# Antibody swaps against a bacterial Bro-N domain-containing protein

Target sequence: MSSDTKISIRFFDDREVRAVWDEKNAKWWFSALDIVAVLRDQSDYTKNRNYWKYLKAKFKKETNQVVSGTTQLKLMAADGKKYKSDMLDCEGVIALGKEFPSKKANRFIEWFTYSPESIDGKK

Starting antibody Fv, numbered sequentially along each chain: VH: EVQLVESGGGVVQPGRSLRLSCAASGFTFSNYNMHWVRQAPGRGLEWVAVILNDGSITHYVDSVKGRFTISRDNSKNTLYLQMNSLRAEDTAVYFCASSHPFINGTFAYWGQGTLVTVSS VL: DIQMTQSPSSLSASVGDRVTITCRASQSRIYLLNWYQQKPGKAPNLLIFAADNLKSGVPSRFSGSGSGTEFTLTISSLQPEDFAAYYCLQGYGKSLTFGQGTRLEIK

Computed backbone of the complex, before any changes:
């Protein structure tokens, strides 16, 4: 049993945010699609994957550093199989969140960065 | 009301040990990473150590590695710092602080500190 | 790991002045930079998180800006209660490093 991989799942507005601990670099990696789903308030996997592909192309064209910290790790999908998934570190998550001009994105950045007790519950 | 209350500070000779405690209340302690941050008299802030919310992983500033041990007891809502082989440069006010599990450097809650003086 | 160079180390100013404090990181791609205020004999308090997000309850005269390697805390019109020490902290990595601090004193 592969128990050395540390995974954390937290919820923002009932959407999961999956994180994988990288022991070598002492940091968390976050599913880029989970972050996109949260920021867009969108549950459709295909729409989120297409939007993330669009964002990656846009950021590369603009020489934007949002994607420079992206890596790939295998994550378990709903079908029980593991797939390579684009992952962001904390800096990448914040950078991506700041590209969304919305109150939801601001609440997400606050939750992700600064999470007072009242936010961890159902707020 | 959130409270973090440090205790265990005092005056000790070099080479001796102290154990600091930080009692937490008013929030779900096991949801937060916990830190020790110190401040020498008249000096700036120095991060010392972190322990993740479930106690699984710890990290330390280089100057204390091998001498200090951070630990927590989530059933007692208490954070600890075991300080061995104390040196004069460890003299400081020691604060405990909490952070979000993903973001180590955003300290939501702070204690008021406990003074450790290491002198002959 | 990441070094934070904060300037100035001390600053004298008058009530009503606009002041600026700068923090520079030794590595790029920093977005998780936080600012703290510390009054004498007290614990630090968070002012700004993730470079430019004002913590709830902090007066609007405080603002932050920057990304990558250079970050600024601005107080648009100093009040008597703003005379304190200020610290930046990068909020990421296995070791955390505060800037050395800025003492803001009444002129």
């Amino acid at each position: 049993m592969s128990s050395d991989t540390k995974i954390s799942i937290r919820f923002f507005d009932d959407r999961e945010v999956r994180a994988v601990w990288d022991e070598k670099n002492a940091k968390w990696w976050f599913s880029a699609l989970d972050i996109v789903a949260v920021l867009r308030d969108q549950s459709d996997y295909t729409k989120n994957r297409n939007y993330w592909k669009y964002l990656k192309a846009k950021f590369k064209k603009e020489t934007n550093q949002v994607v420079s910290g992206t890596t790939q790790l295998k994550l378990m999908a709903a079908d029980g199989k593991k797939y390579k998934s684009d992952m962001l570190d904390c800096e990448g998550v914040i950078a991506l969140g700041k590209e969304f001009p919305s109150k939801k994105a601001n609440r997400f950045i606050e939750w992700f960065t600064y999470s007072p007790e009242s936010i961890d519950g159902k707020k | 009301e959130v409270q973090l209350v440090e205790s265990g500070g005092g005056v000790v000779q070099p080479g001796r040990s102290l154990r600091l405690s930080c009692a937490a209340s008013g929030f779900t302690f096991s949801n937060y990473n916990m830190h020790w941050v110190r401040q020498a008299p008249g000096r700036g802030l120095e991060w010392v150590a972190v322990i993740l919310n479930d106690g699984s992983i710890t990290h330390y500033v280089d100057s204390v590695k091998g001498r200090f041990t951070i630990s927590r007891d989530n059933s007692k809502n208490t954070l600890y710092l075991q300080m061995n082989s104390l040196r004069a440069e460890d003299t400081a006010v020691y604060f405990c602080a909490s952070s979000h599990p993903f973001i180590n450097g955003t300290f939501a809650y702070w204690g008021q500190g406990t003074l450790v003086t290491v002198s002959s | 790991d990441i070094q934070m160079t904060q300037s100035p180390s001390s600053l004298s100013a008058s009530v009503g002045d606009r002041v600026t404090i700068t923090c520079r990181a030794s590595q790029s791609r920093i977005y998780l930079l936080n600012w703290y205020q510390q009054k004498p004999g007290k614990a630090p308090n968070l002012l700004i998180f993730a470079a430019d997000n004002l913590k709830s309850g902090v007066p609007s005269r405080f603002s932050g800006s920057g990304s990558g390697t250079e970050f600024t805390l601005t107080i648009s019109s100093l009040q008597p209660e703003d005379f304190a020490a200020y610290y930046c902290l990068q909020g990421y990595g296995k070791s955390l490093t505060f800037g050395q601090g800025t003492r803001l004193e009444i002129k």

Every structure and binding verdict here is predicted by computer, not measured.

## Heavy p.Pro101Phe and light p.Lys94Leu

Q: Heavy Pro101 in CDR-H3 hydrogen-bonds through its backbone to target Trp28, and light Lys94 in CDR-L3 rests on target Ala26. Do these swaps affect predicted binding at all?

A: Yes, they strengthen it, and both carry forward. Heavy Phe101 trades the hydrogen bond for packing against target Arg10. Light Leu94 meets target Trp21 and forms a backbone hydrogen bond with target Ala26. Aromatic rings stack well on arginine and leucine suits tryptophan, so either swap could be helping.

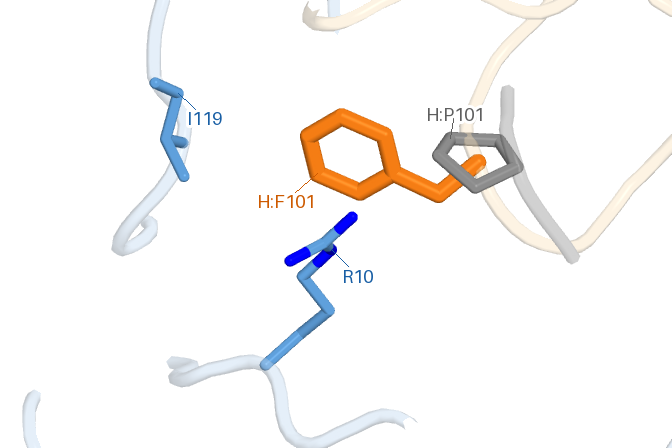
Heavy p.Pro101Phe, with the old side chain gray, the new one orange, and target Arg10 and Ile119 blue. In every panel, a dashed line is a polar contact in that particular model; some don't hold up in repeat predictions, and the text doesn't count them.

## Heavy p.Thr106His and light p.Gly93Tyr

Q: Heavy Thr106 in CDR-H3 lies against target Thr113 and Tyr114, hydrogen-bonding to the former's backbone. Light Gly93 in CDR-L3 grazes target Ala26 and Lys27. With these swaps, do we lose predicted affinity?

A: Yes, it falls. Heavy His106 adds a hydrogen bond to target Tyr114's backbone, and light Tyr93 reaches target Cys90. However, light Leu94 loses its backbone bond to target Ala26, perhaps because its bulkier neighbor shifts the loop.

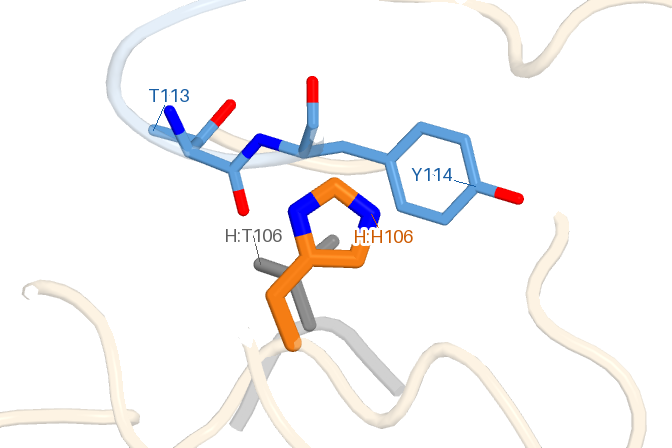
Heavy p.Thr106His beside target Thr113 and Tyr114.

## Heavy p.Ile103Tyr and light p.Leu32Tyr

Q: Heavy Ile103 in CDR-H3 contacts target Cys90, Phe112 and Thr113. Light Leu32 in CDR-L1 contacts target Cys90, Glu91 and Ile94, with a backbone hydrogen bond to Glu91. Is this mutant predicted to outdo the best design so far?

A: No, it is the poorer binder in the model. Heavy Tyr103 touches target Ile94 and Thr113, while light Tyr32 shifts toward target Ala95 and Lys98 and loses its hydrogen bond. Both leave target Cys90, suggesting that the rings fit this patch poorly.

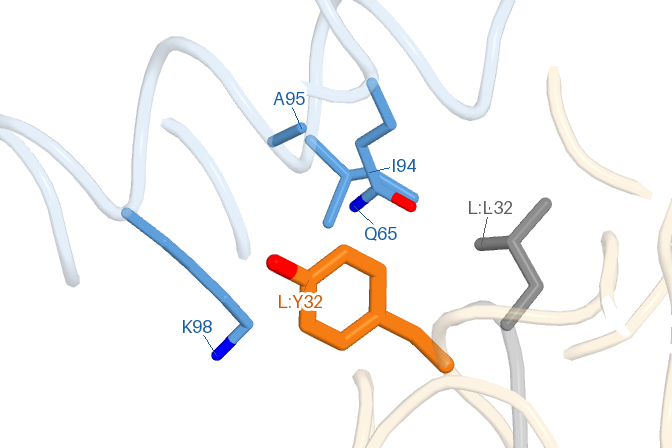
Light p.Leu32Tyr, with the old binder laid onto the new pose, near target Gln65, Ile94, Ala95 and Lys98.

## Heavy p.Tyr32Phe and heavy p.Phe102Arg

Q: Heavy Tyr32 in CDR-H1 only brushes target Ser115, Pro116 and Glu117. Heavy Phe102 in CDR-H3 sits against target Arg10, Ala19, Phe30 and Phe112. Do these swaps change computed binding?

A: Yes, they strengthen it, and both are kept. Heavy Phe32 settles on target Pro116. Heavy Arg102 lies along target Phe30, Trp111 and Phe112, hydrogen-bonding to the backbones of the last two. Those bonds may outweigh repulsion from nearby target Arg10, though neither swap is tested alone.

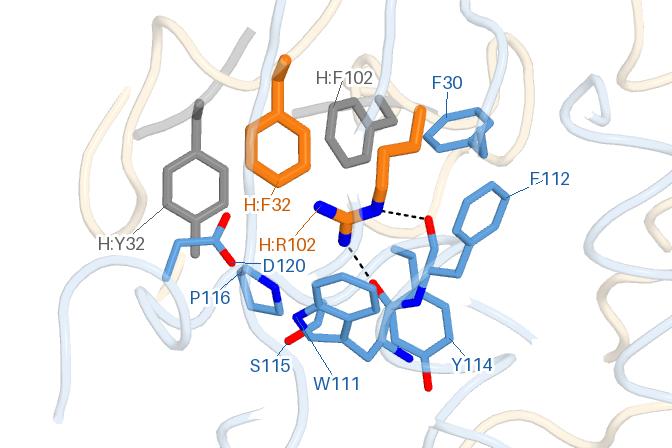
Heavy p.Phe102Arg and p.Tyr32Phe among target Phe30, Trp111, Phe112 and Pro116.

## Heavy p.Phe27Lys and light p.Phe49Met

Q: Heavy Phe27 in CDR-H1 hardly reaches target Pro116. Light Phe49, a framework residue, covers target Ile109, Glu110, Thr113 and Tyr114. Do these swaps cost predicted affinity?

A: Yes, it falls sharply. Light Met49 retains only target Glu110 and Tyr114. Heavy Lys27 finds no lasting partner, and heavy Asn31 and Phe101 both lose target Arg10. Thinner coverage of the target helix, a disturbed CDR-H1, or both may be responsible.

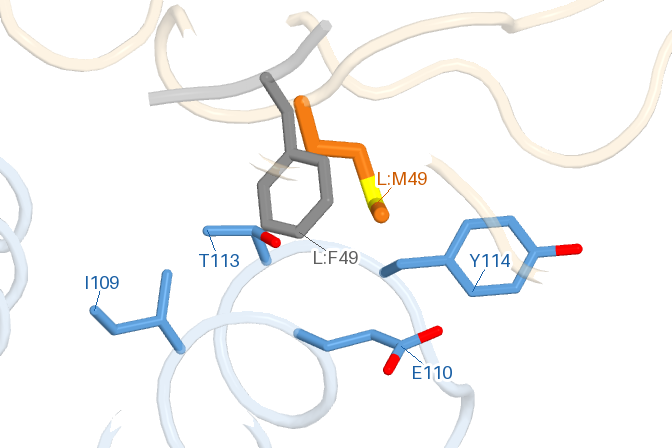
Light p.Phe49Met against target Ile109, Glu110, Thr113 and Tyr114.

## Heavy p.Thr28Ser and heavy p.Ile103Tyr

Q: Heavy Thr28 in CDR-H1 skims target Ser118, while heavy Ile103 nestles among target Cys90, Ile94, Phe112 and Thr113. Could you check whether this mutant is predicted to beat the best design so far?

A: It is predicted to be the poorer binder. Heavy Ser28 stays peripheral. Heavy Tyr103 loses target Ile94 and Phe112, and light Tyr31 lets go of target Glu91. Both mutants carrying heavy Tyr103 fare worse, which suggests crowding without proving it.

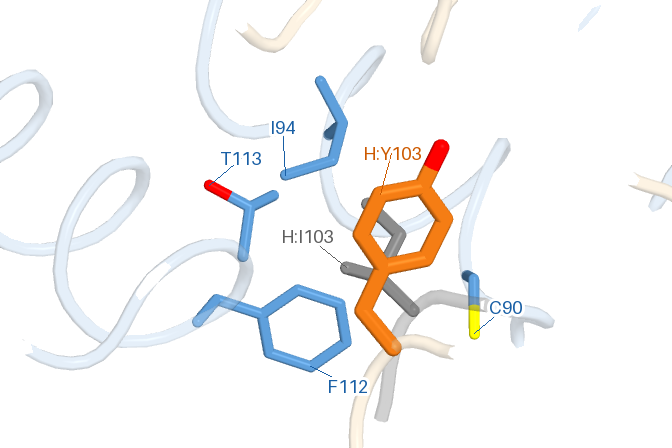
Heavy p.Ile103Tyr amid target Cys90, Ile94, Phe112 and Thr113.

## Heavy p.His100Asn and light p.Leu32Lys

Q: Heavy His100 in CDR-H3 lightly touches target Thr113, Tyr114 and Ser115. Light Leu32 leans on target Glu91 and Ile94. Do these swaps do anything to modelled binding?

A: Yes, they weaken it greatly. Heavy Asn100 gains hydrogen bonds to the backbones of target Phe112 and Thr113. Light Lys32 touches target Cys90 and Glu91 but abandons Ile94 and forms no salt bridge. Burying an unpaired charge could be costly, although the heavy swap may also contribute.

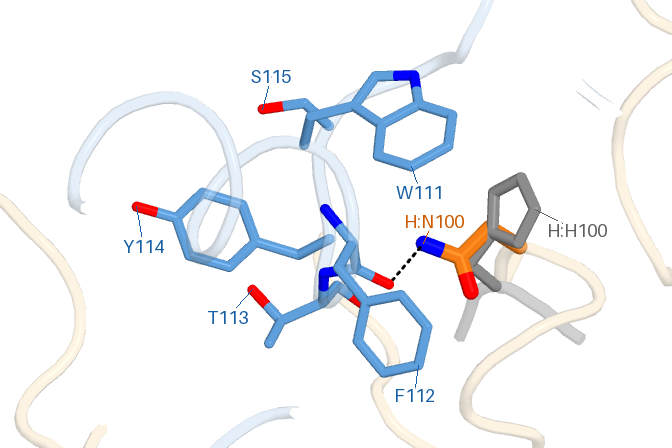
Heavy p.His100Asn alongside target Trp111 through Ser115.

## Heavy p.Asn31Asp

Q: Heavy Asn31 in CDR-H1 hydrogen-bonds to target Arg10. If we make it aspartate, do we lose predicted affinity?

A: No, we gain it, and the swap carries forward. Heavy Asp31 forms a salt bridge with target Arg10 while keeping nearly the same shape. That attraction apparently outweighs the like charge of nearby target Glu117 and light Tyr31's lost hold on target Glu91.

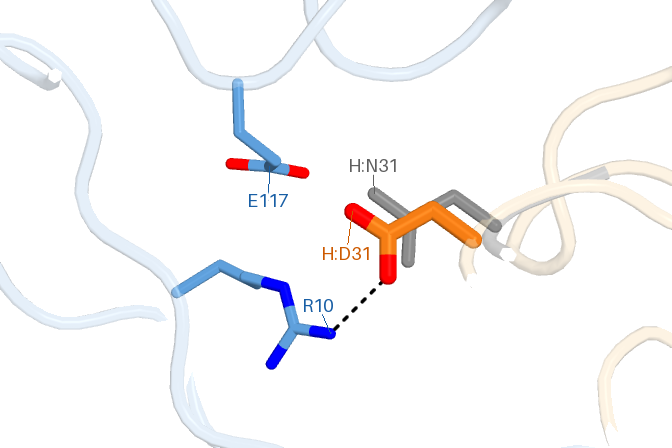
Heavy p.Asn31Asp with target Arg10 and Glu117.

## Heavy p.Ile103Ala and light p.Ile30Pro

Q: Heavy Ile103 touches target Cys90, Ile94, Phe112 and Thr113, while light Ile30 in CDR-L1 grazes target Gln65 and Glu91. Is this mutant a better predicted binder than the best design so far?

A: No, they are on par, and neither swap is kept. Heavy Ala103 retains only target Thr113, but light Pro30 rests on target Gln65 and Glu91, and light Ala50 reaches target Ile94. These gains may offset the loss, or heavy position 103 may tolerate shrinking better than growing.

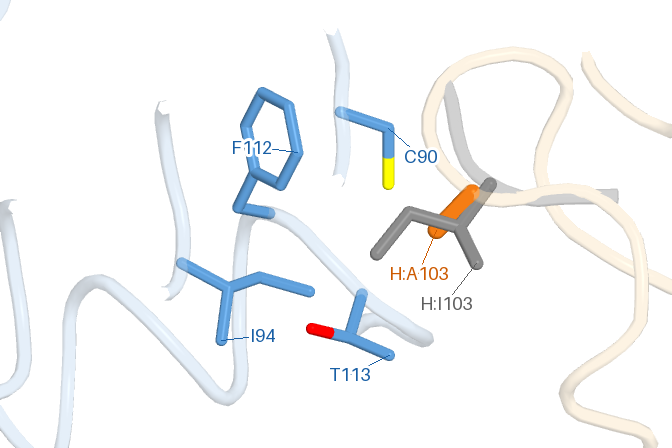
Heavy p.Ile103Ala facing target Cys90, Ile94, Phe112 and Thr113.

## Heavy p.Ala108Pro

Q: Heavy Ala108 in CDR-H3 sits against target Tyr114. Does proline affect predicted binding at all?

A: Not really, it is neutral, and alanine stays. Heavy Pro108 makes the same contact, so either compact, nonpolar side chain seems adequate.

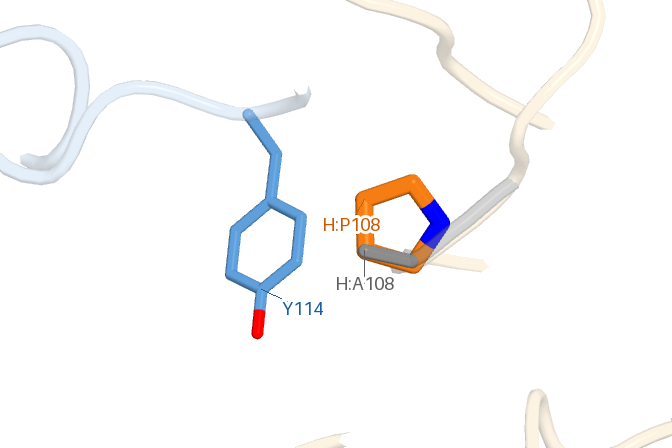
Heavy p.Ala108Pro next to target Tyr114.

## Heavy p.Ser56Pro

Q: Heavy Ser56 in CDR-H2 has only a glancing contact with target Lys6. Do we give up computed affinity with proline?

A: No, it holds about level, and serine stays. Heavy Pro56 has no consistent target partner, but there was probably little to lose.

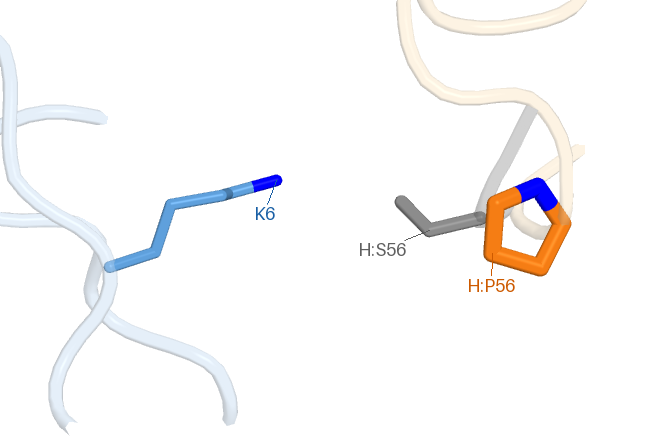
Heavy p.Ser56Pro near target Lys6.

## Heavy p.Phe101Tyr

Q: Heavy Phe101 now lies across target Ser8, Arg10 and Trp28. Would tyrosine be predicted to improve on the best design so far?

A: No, the two are comparable, and phenylalanine stays. Heavy Tyr101 preserves the packing and adds a hydrogen bond to target Ser8. That bond may merely replace one to water, leaving the ring to do the work.

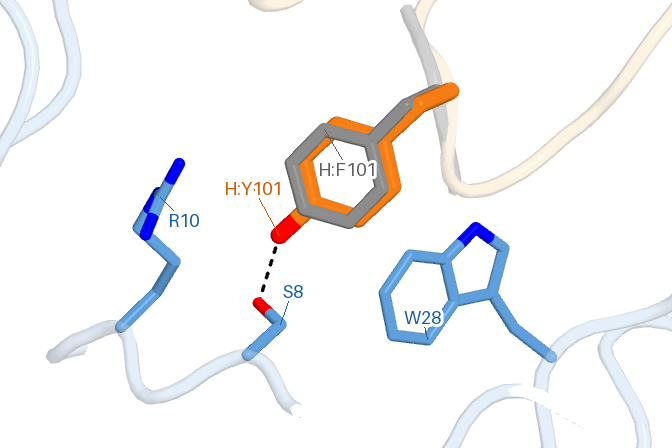
Heavy p.Phe101Tyr over target Ser8, Arg10 and Trp28.

## Heavy p.Phe101Glu

Q: Heavy Phe101 presents its ring to target Ser8, Arg10 and Trp28. Does glutamate alter predicted binding?

A: Yes, it weakens it. Heavy Glu101 hydrogen-bonds to target Ser8 and Trp28 and forms a salt bridge with target Arg10. But the ring's packing disappears, heavy Asp31 loses its own bridge to that arginine, and heavy Arg102 loses target Trp111. The acids probably compete for one partner.

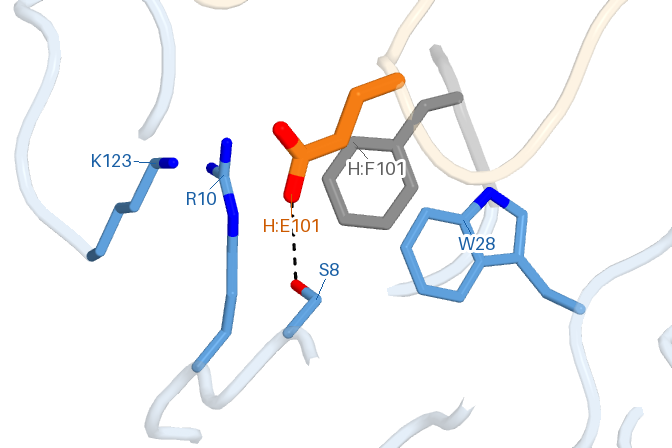
Heavy p.Phe101Glu with target Ser8, Arg10, Trp28 and Lys123.

## Heavy p.Ala108Pro and light p.Gly93Pro

Q: Heavy Ala108 touches target Tyr114, and light Gly93 has no regular target contact. With proline at both, do we lose predicted affinity?

A: No, it is essentially unchanged, and neither swap is kept. Heavy Pro108 still meets target Tyr114, and light Pro93 remains without a partner. Both loops appear to tolerate the stiffer residue without benefiting.

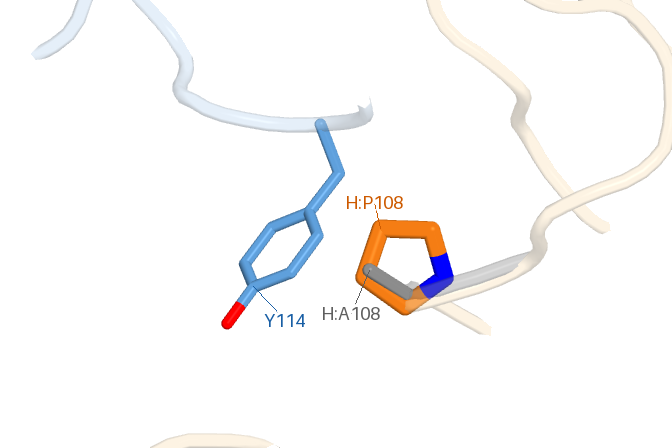
Heavy p.Ala108Pro against target Tyr114.

## The overall best design

The best design carries heavy p.Asn31Asp, p.Tyr32Phe, p.Pro101Phe and p.Phe102Arg, plus light p.Lys94Leu. It is predicted to bind far better than the start, with a confidently modelled interface.

Final sequence: VH: EVQLVESGGGVVQPGRSLRLSCAASGFTFSDFNMHWVRQAPGRGLEWVAVILNDGSITHYVDSVKGRFTISRDNSKNTLYLQMNSLRAEDTAVYFCASSHFRINGTFAYWGQGTLVTVSS VL: DIQMTQSPSSLSASVGDRVTITCRASQSRIYLLNWYQQKPGKAPNLLIFAADNLKSGVPSRFSGSGSGTEFTLTISSLQPEDFAAYYCLQGYGLSLTFGQGTRLEIK

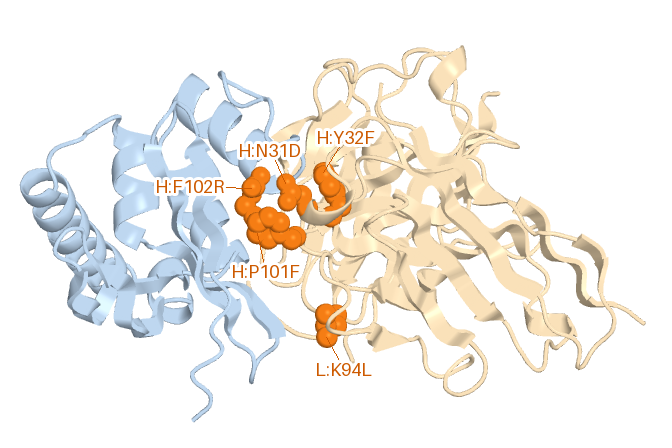
The whole final complex, with the target pale blue, the binder pale orange, and side chains that differ from the start as orange spheres.

## What this target wants

Around target Arg10, the predictions favor an acid at heavy 31 and an aromatic ring, phenylalanine or tyrosine, at heavy 101. They also favor the pair of heavy Phe32 and Arg102. In the final model, that arginine lies against target aromatic rings, bonds to the backbones of target Trp111 and Phe112, and forms a salt bridge with target Glu117.

On the target helices, the favored design keeps aliphatic side chains at heavy 103 and light 32, beside target Ile94, and an aromatic at light 49, beside target Tyr114. Salt bridges from heavy Asp54 to target Lys6 and from light Asp52 to target Lys98 persist, though neither is tested.

The predictions argue against a second acid at heavy 101. On evidence from paired swaps only, they also discourage tyrosine at heavy 103, tyrosine or lysine at light 32, and replacing heavy Phe27, heavy His100 or light Phe49 with the residues tried. Extra hydrogen bonds bring no reliable predicted gain, especially when existing contacts are lost along the way.